# A minibinder against alpha-ribazole phosphatase

The target is an alpha-ribazole phosphatase from Gammaproteobacteria, or possibly one domain of it. The site lies across two helices that offer a mostly nonpolar surface with polar groups at its rim. All structures and outcomes described here are computed predictions, and real binding may differ.

Target sequence: MDWALSAVLYANCLTSQNDLVDICLIRHTRPQIEAGICYGRLDLDLAKSFEQEAVLAAAVLPSGFQHVYSSPLQRCRKLADFLGFNYRLDDRLRELDFGDWEGRSWAEISESSFKDWTDNVEAFIFPGGESFAEFQARVEQFLSQLPGGRTLLITHAGVIKVAYGMLAGKPLNEATAFAVEYGQCLRVVDGLPSLLPASNRSLLSPLA

Starting binder, 79 residues: MLSVEIGDYKVYLVRAEDEEGDYLVVAAIRDGRIRERFQVREEDYDSLADAIEEVLRMAADYPGVDLDLLLEMFAEEAR

A model of the two together, with the target as the first chain:
Amino acid sequence: MDWALSAVLYANCLTSQNDLVDICLIRHTRPQIEAGICYGRLDLDLAKSFEQEAVLAAAVLPSGFQHVYSSPLQRCRKLADFLGFNYRLDDRLRELDFGDWEGRSWAEISESSFKDWTDNVEAFIFPGGESFAEFQARVEQFLSQLPGGRTLLITHAGVIKVAYGMLAGKPLNEATAFAVEYGQCLRVVDGLPSLLPASNRSLLSPLA
Amino acid sequence: MLSVEIGDYKVYLVRAEDEEGDYLVVAAIRDGRIRERFQVREEDYDSLADAIEEVLRMAADYPGVDLDLLLEMFAEEAR
Repeated sequence: MDWALSAVLYANCLTSQNDLVDICLIRHTRPQIEAGICYGRLDLDLAKSFEQEAVLAAAVLPSGFQHVYSSPLQRCRKLADFLGFNYRLDDRLRELDFGDWEGRSWAEISESSFKDWTDNVEAFIFPGGESFAEFQARVEQFLSQLPGGRTLLITHAGVIKVAYGMLAGKPLNEATAFAVEYGQCLRVVDGLPSLLPASNRSLLSPLA
Repeated sequence: MLSVEIGDYKVYLVRAEDEEGDYLVVAAIRDGRIRERFQVREEDYDSLADAIEEVLRMAADYPGVDLDLLLEMFAEEAR
């Protein structure tokens, strides 16, 4: 009896202590919207280039995901479906809700509004949308609840920025400046970040 | 990236790279989703043609795959 219990406890301890945290976060492919338009909560469909972009994204993903999650927005769900994964939806993986800014050109949003945001990202409240603090909190809560093992998150640029900050231990100013292209993946292995593909090659212009 | 339709599948051949070098990926699509994905390292073969041949041999397990046609279509990629 005691030896069997000890073996189970030892095995569980070794598994818990030795589980590798390996998280891939992929940004959805290009949505069907004019360049320079603000979007987050808007449930946009995907651009005509979707299939080619998704194949390129698939080519750079590692194999062997034990857990797959997707944002419920269709630009993420459709990518998850195309890639052939069994996945779970989680509302905390939604993009930041820009509220009243949604659907407007970034060029039309006033310089003072940009300055208010960029000068104080942590405290900023998007009119009619989320605060940045609320956004950050829901993403971090999701990440803190992930099981061990290799995990794929199919999500959005804003979520990936928060994840970069939390998982790779980066300060907020570095996390908010972190860039990931459409179809590009941030991979974090025990706090060490990398991009897939590593080059700046755009998945949106395969012939250029 | 090259694509070809074989039976009910659309098959892509993609060259990609990472820190360890170049690799080839085959992605076979049916009914709007990837059904199979295979990859091989180019460095593990004496030539790109040998690497493509291994990828295509793995793909021959799909119904309706014409290996000779695939080799002919991808031979230009080996150059």

The binder lays a four-stranded sheet against these helices. Its M1 rests on target Q52, V55 and L56, its K10 and Y12 engage target E51, and its V14 and V25 cover target A59. Binder I29, R33 and I34 gather around target F82, while binder Y23 and R37 form hydrogen bonds to the target backbone. Each round alters the current lead, the best design so far.

## The third and fourth strands

Round 1 introduces A27M. According to the prediction, this variant binds the target better than the starting design. Alanine on the binder's third strand only grazes target V55, whereas methionine lies against both V55 and A59. The longer, flexible side chain probably fills a nonpolar gap, outweighing the packing lost by binder R33 and R37. A27M is carried forward.

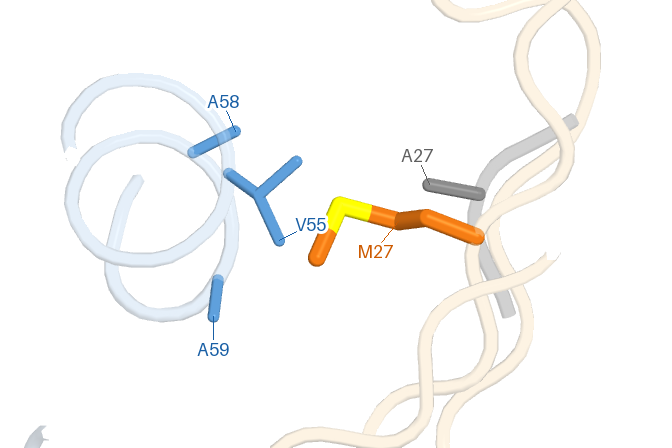
A27M, with the old side chain in gray, the new one in orange, and target V55, A58 and A59 in blue. These views use one predicted model apiece and draw its polar contacts as dashes; the text counts only contacts that most of the models share.

Round 2 tries R41Q, and the variant, modelled with the target, is seemingly no different as a binder. Neither side chain at this fourth-strand position keeps hold of the target. A salt bridge appears between binder E17 and R201 in the target's C-terminal tail, without evident benefit, and the current lead stands.

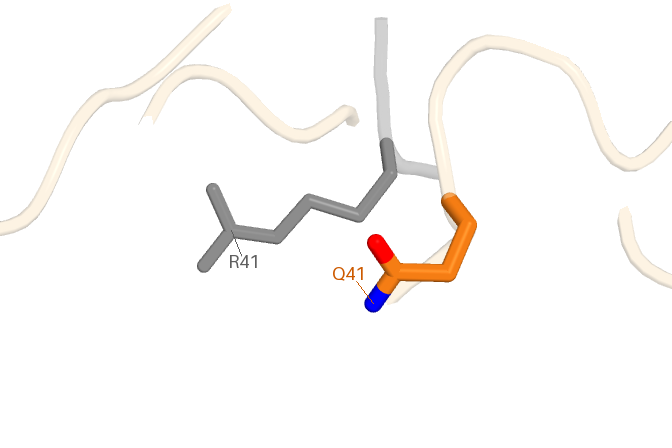
R41Q, with no target residue near enough to draw.

Round 3 pairs S3M with R37W, and predicted binding strength is lower than for the current lead. Binder position 3 stays out of contact. R37 donates a hydrogen bond to the backbone of target A59, which tryptophan exchanges for packing against target A58, L83 and F85. The polar link may be worth more than the added nonpolar surface, although the two substitutions cannot be separated. Neither is kept.

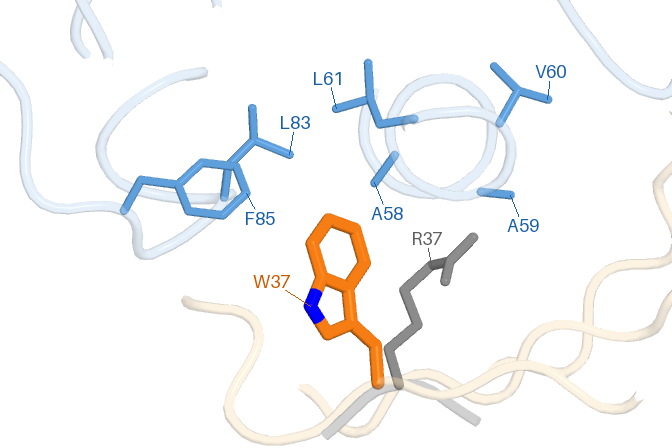
R37W beside target A58, A59, V60, L61, L83 and F85.

## The rim and the binder's N-terminus

Round 4 makes A16E and A59G in the binder, and the prediction has this variant binding better than the current lead. On the second strand, A16 hardly reaches target V60, while glutamate settles against it, plausibly through its methylene groups. Binder position 59, in the first helix, has no lasting target contact before or after. The contacts point to E16, but the gain belongs to the pair, and both are retained.

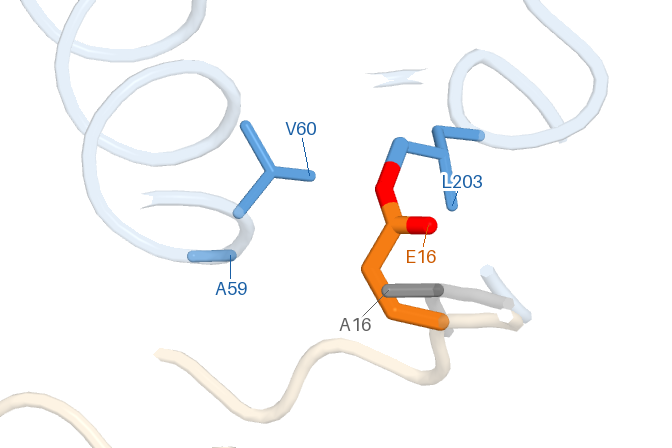
A16E beside target A59, V60 and L203.

Round 5 combines M1L and L2E, giving what appears in the model to be a weaker binder. Leucine keeps methionine's contacts with target Q52, V55 and L56 and adds a backbone hydrogen bond to Q52. Binder E2 reaches target S205 and P206, where L2 has no regular partner. These added contacts do not explain the decline, and the pair is dropped.

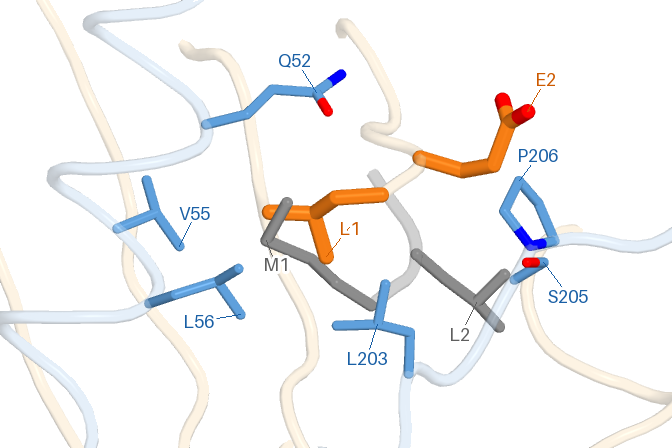
M1L and L2E near target Q52, V55, L56, L203, S205 and P206, with the old binder laid onto the new pose.

Round 6 tests E43K, for which computed binding seems weaker than for the current lead. This binder loop residue is out of contact with either charge. Elsewhere, binder V14 and M27 gain packing, but E16 leaves target V60, and Y23 and R37 lose their hydrogen bonds to the backbone of target A59. The charge reversal may act indirectly on how the sheet sits. E43 stays.

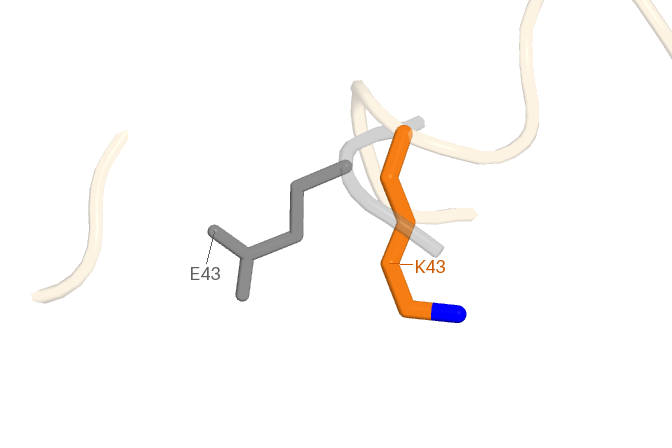
E43K, with the old binder laid onto the new pose and no target residue near enough to draw.

Round 7 brings M1Y and L2W, and by the prediction the variant binds worse than the current lead. Tyrosine retains target Q52 and L56 but gives up V55. Tryptophan finds target P206, and binder V14 picks up target L56. A rigid ring may follow the helix less closely than methionine does, though the cost could equally lie at position 2. Both substitutions are discarded.

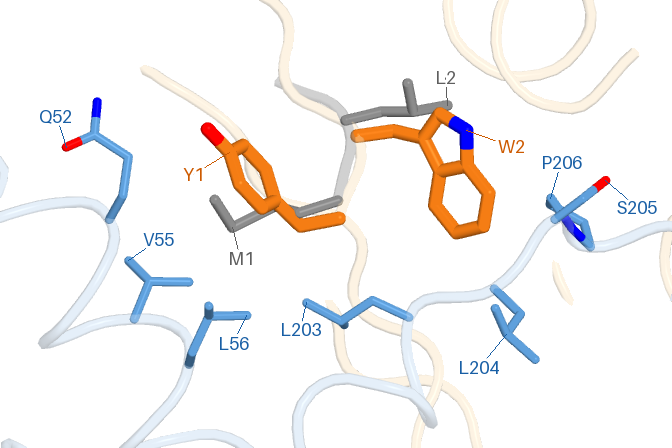
M1Y and L2W near target Q52, V55, L56 and L203 to P206.

## The binder's helices and second strand

Round 8 introduces P63M and L71K, and the modelled variant is seemingly a stronger binder. The positions lie in the binder's first and second helices, and neither holds a target contact before or after. New contacts arise with the target's tail instead: the backbone of binder M1 forms a hydrogen bond to N200, and binder L2 and L13 meet L203. An indirect effect on the binder's shape is plausible, but the contacts reveal no mechanism. Both substitutions join the current lead.

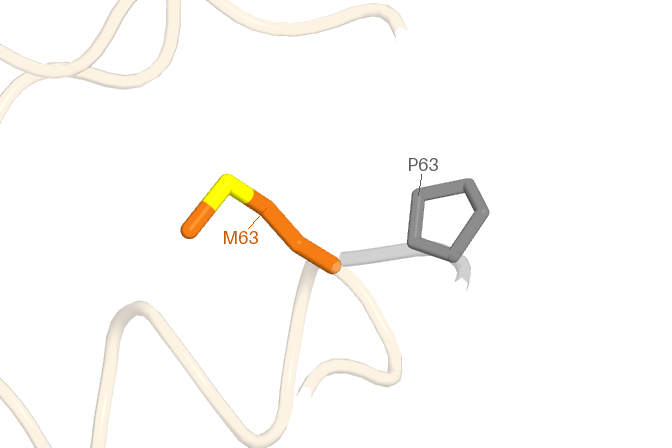
P63M, with the old binder laid onto the new pose and no target residue within drawing range.

Round 9 couples E16D with the reversion M27A, and predicted binding strength falls far below that of the current lead. In that lead, binder E16 lies against target V60, A198 and S199 and forms hydrogen bonds to S199 and N200. Aspartate, one methylene shorter, trades all of this for a salt bridge to target R201. Alanine merely brushes target V55, where M27 covers V55, A58 and A59, and the tail contacts gained in round 8 vanish. Weakening two regions at once probably accounts for the size of the loss. The pair is rejected.

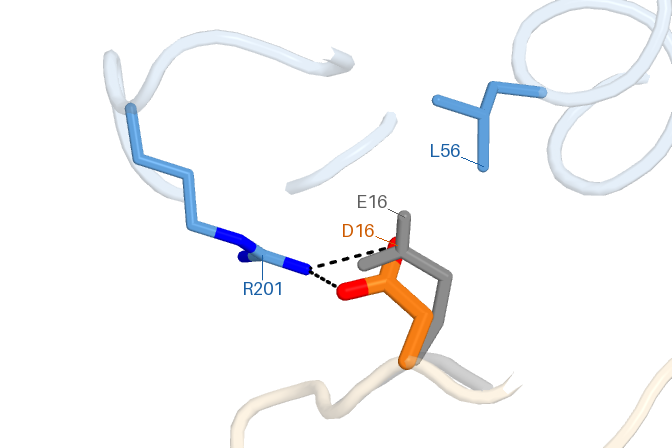
E16D near target L56 and R201, with the old binder laid onto the new pose.

Round 10 makes R15Y and L48F, and according to the prediction the variant binds far worse. Despite their like charges, binder R15 lies along target R201, paired backbone to backbone, and it also engages target S202 and L203. Tyrosine keeps only a glancing contact with R201. In the binder's first helix, L48 rests on target P206, which phenylalanine fails to do. The binder shifts and finds target W3, Y10 and P62, apparently poor compensation for a loosened tail. The current lead is unchanged.

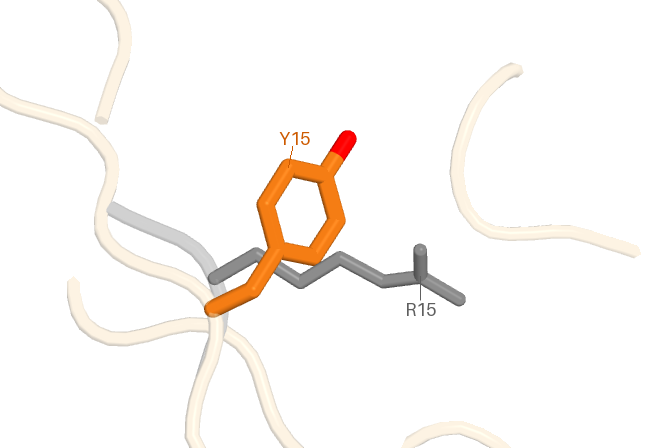
R15Y, with the old binder laid onto the new pose and no target residue close enough to show.

Round 11 joins E16D to D22K, producing a seemingly weaker binder in the modelled complex. Aspartate again loses the hydrogen bonds of E16, this time touching target L203. On the binder's third strand, lysine replaces the salt bridge from D22 to target R201 with packing against target L204. Binder L2 and L13 move from target L203 to P206. The lost polar links may be what positions the tail, and neither substitution is kept.

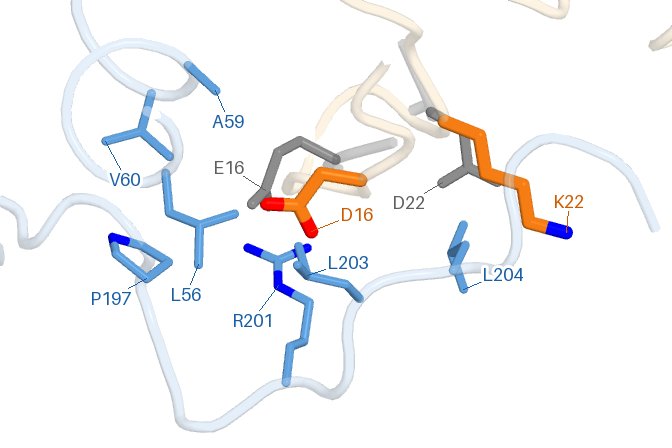
E16D and D22K among target L56, A59, V60, P197, R201, L203 and L204.

Round 12 tests R15V alone, and computed binding strength is lower than for the current lead. Valine still touches target R201 but loses the backbone pairing and the contacts with target S202 and L203. Neighbouring binder E16 also loses its hydrogen bonds to the backbone of target S199 and N200. Valine generally suits a strand, so the likelier shortfall is the reach and hydrogen bonding that arginine supplies. R15 remains.

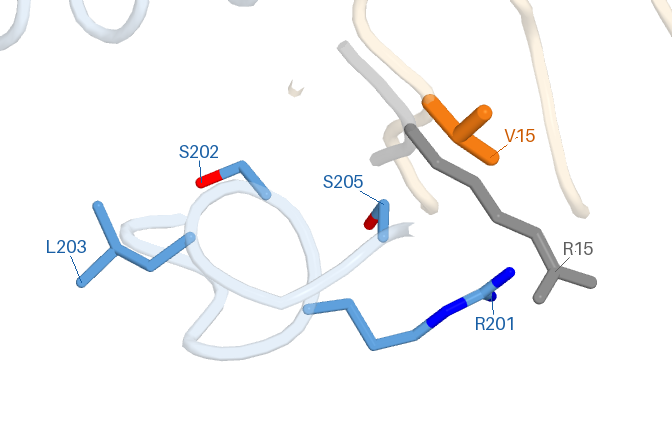
R15V beside target R201, S202, L203 and S205.

## The target's helical face

Round 13 introduces I34W, which is predicted to bind far worse than the current lead. On the binder's fourth strand, I34 pairs its backbone with that of target F82 and nestles against F82 and L83. Tryptophan preserves the hydrogen bond and the L83 contact, but its side chain meets target A58 and F85 in place of F82. Binder R33 also leaves F82, and E16 loses part of its hold on the tail. The bulky indole probably disturbs the fit well beyond its own position, and it is not adopted.

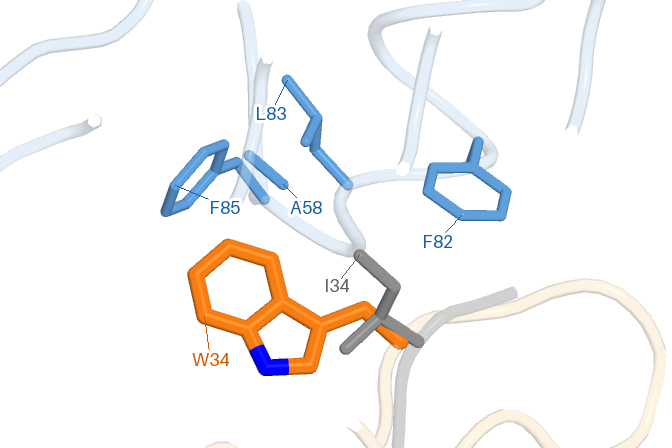
I34W beside target A58, F82, L83 and F85.

Round 14 combines V14L and I34V, and the modelled variant appears to be a much weaker binder. Leucine on the second strand extends valine's contact with target A59 to V55 and L56, while binder V34 keeps the same partners as isoleucine. Both changes look mild locally, yet binder R15 and E16 lose several tail contacts. Extra bulk at one position and less at the other may reseat the sheet, though neither can be blamed alone. Both are dropped.

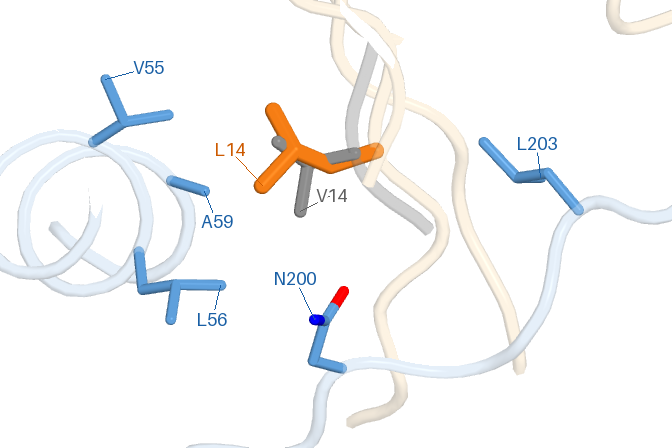
V14L beside target V55, L56, A59, N200 and L203.

Round 15 pairs Y12M with I34K, and expected binding strength is far lower than for the current lead. The variant cannot be placed reliably on the target, so its contacts are unknown. It removes the ring that binder Y12 lays on target E51 and V55, and puts a charge where I34 meets target F82 and L83. Burying lysine there would probably be costly. The current lead holds.

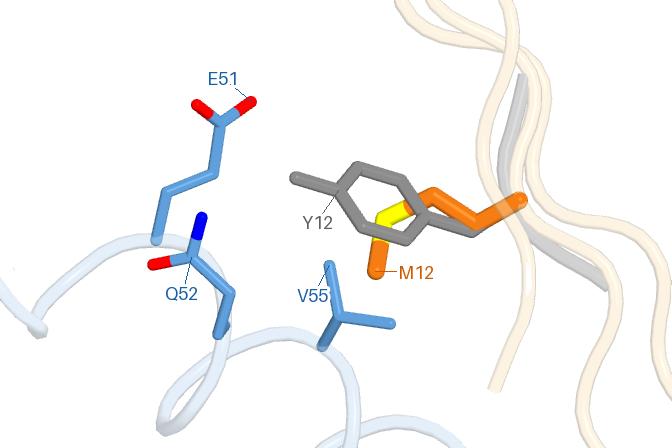
Y12M near target E51, Q52 and V55, with the variant laid onto the earlier design's pose.

Round 16 makes M27R and R33K, and the prediction is for far worse binding. Again no dependable binding arrangement emerges. In the current lead, M27 covers target V55, A58 and A59, whose side chains offer nothing to balance an arginine's charge. Lysine at binder position 33 preserves the charge but may lie less well on target F82. Chemistry makes M27R the likelier cause, although it is not tested alone, and neither substitution is retained.

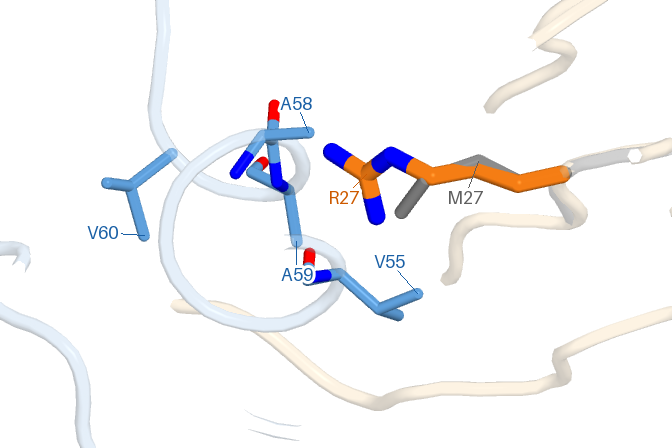
M27R near target V55, A58, A59 and V60, with the variant laid onto the earlier design's pose.

Round 17 tries V14L with D22N, and this variant, modelled with the target, is seemingly a weaker binder. Leucine once more spreads from target A59 onto V55 and L56. Neutral asparagine cannot keep the salt bridge to target R201, and binder M1, L2 and L13 lose their links to target N200 and L203. Crowding at position 14, the missing charge, or both may be responsible. The pair is set aside.

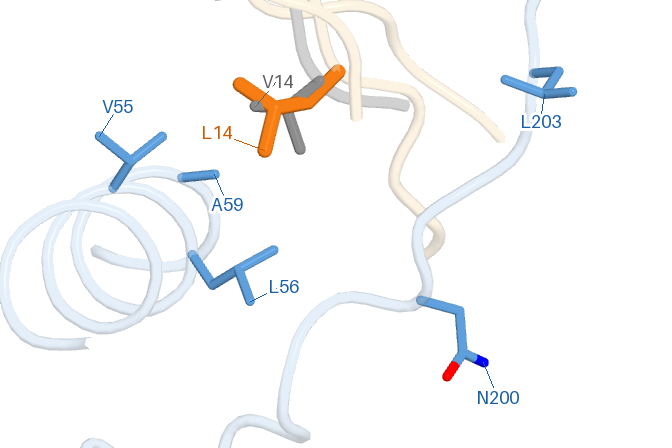
V14L with target V55, L56, A59, N200 and L203.

## The interface as a whole

The best design is the one from round 8, carrying A16E, A27M, A59G, P63M and L71K. It is predicted to bind far better than the starting design, with a confidently modelled interface.

Final sequence: MLSVEIGDYKVYLVREEDEEGDYLVVMAIRDGRIRERFQVREEDYDSLADAIEEVLRMGADYMGVDLDLLKEMFAEEAR

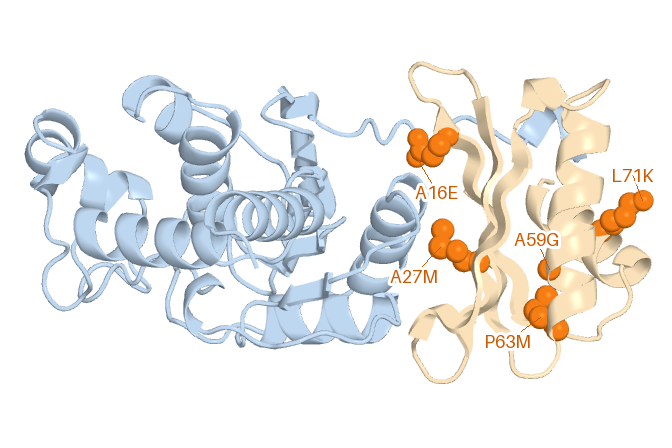
The final complex, with the target in pale blue, the binder in pale orange, and side chains that differ from the start as orange spheres.

On the target's helices, the predictions favor nonpolar side chains of closely matched size: methionine at binder position 27 over target V55, A58 and A59, and isoleucine at 34 against target F82 and L83. Single substitutions support both choices, whereas the case for binder M1, Y12, V14 and R37 rests on paired changes. At the rim, binder K10 pairs with target E51, and Y23 and R37 bond to the target backbone.

Along the target's tail, they favor polar side chains with the right reach and charge: arginine at binder position 15 and, on paired evidence, glutamate at 16 for target S199 and N200 and aspartate at 22 for target R201. Binder leucines 2, 13 and 48 add nonpolar cover for target L203 and P206.

The predictions disfavor variants that put charge on the nonpolar face, enlarge binder positions 14 or 34, or shorten 15 or 16. Added local packing often accompanies weaker computed binding when other contacts give way, and the favored design holds the helices and the tail at the same time.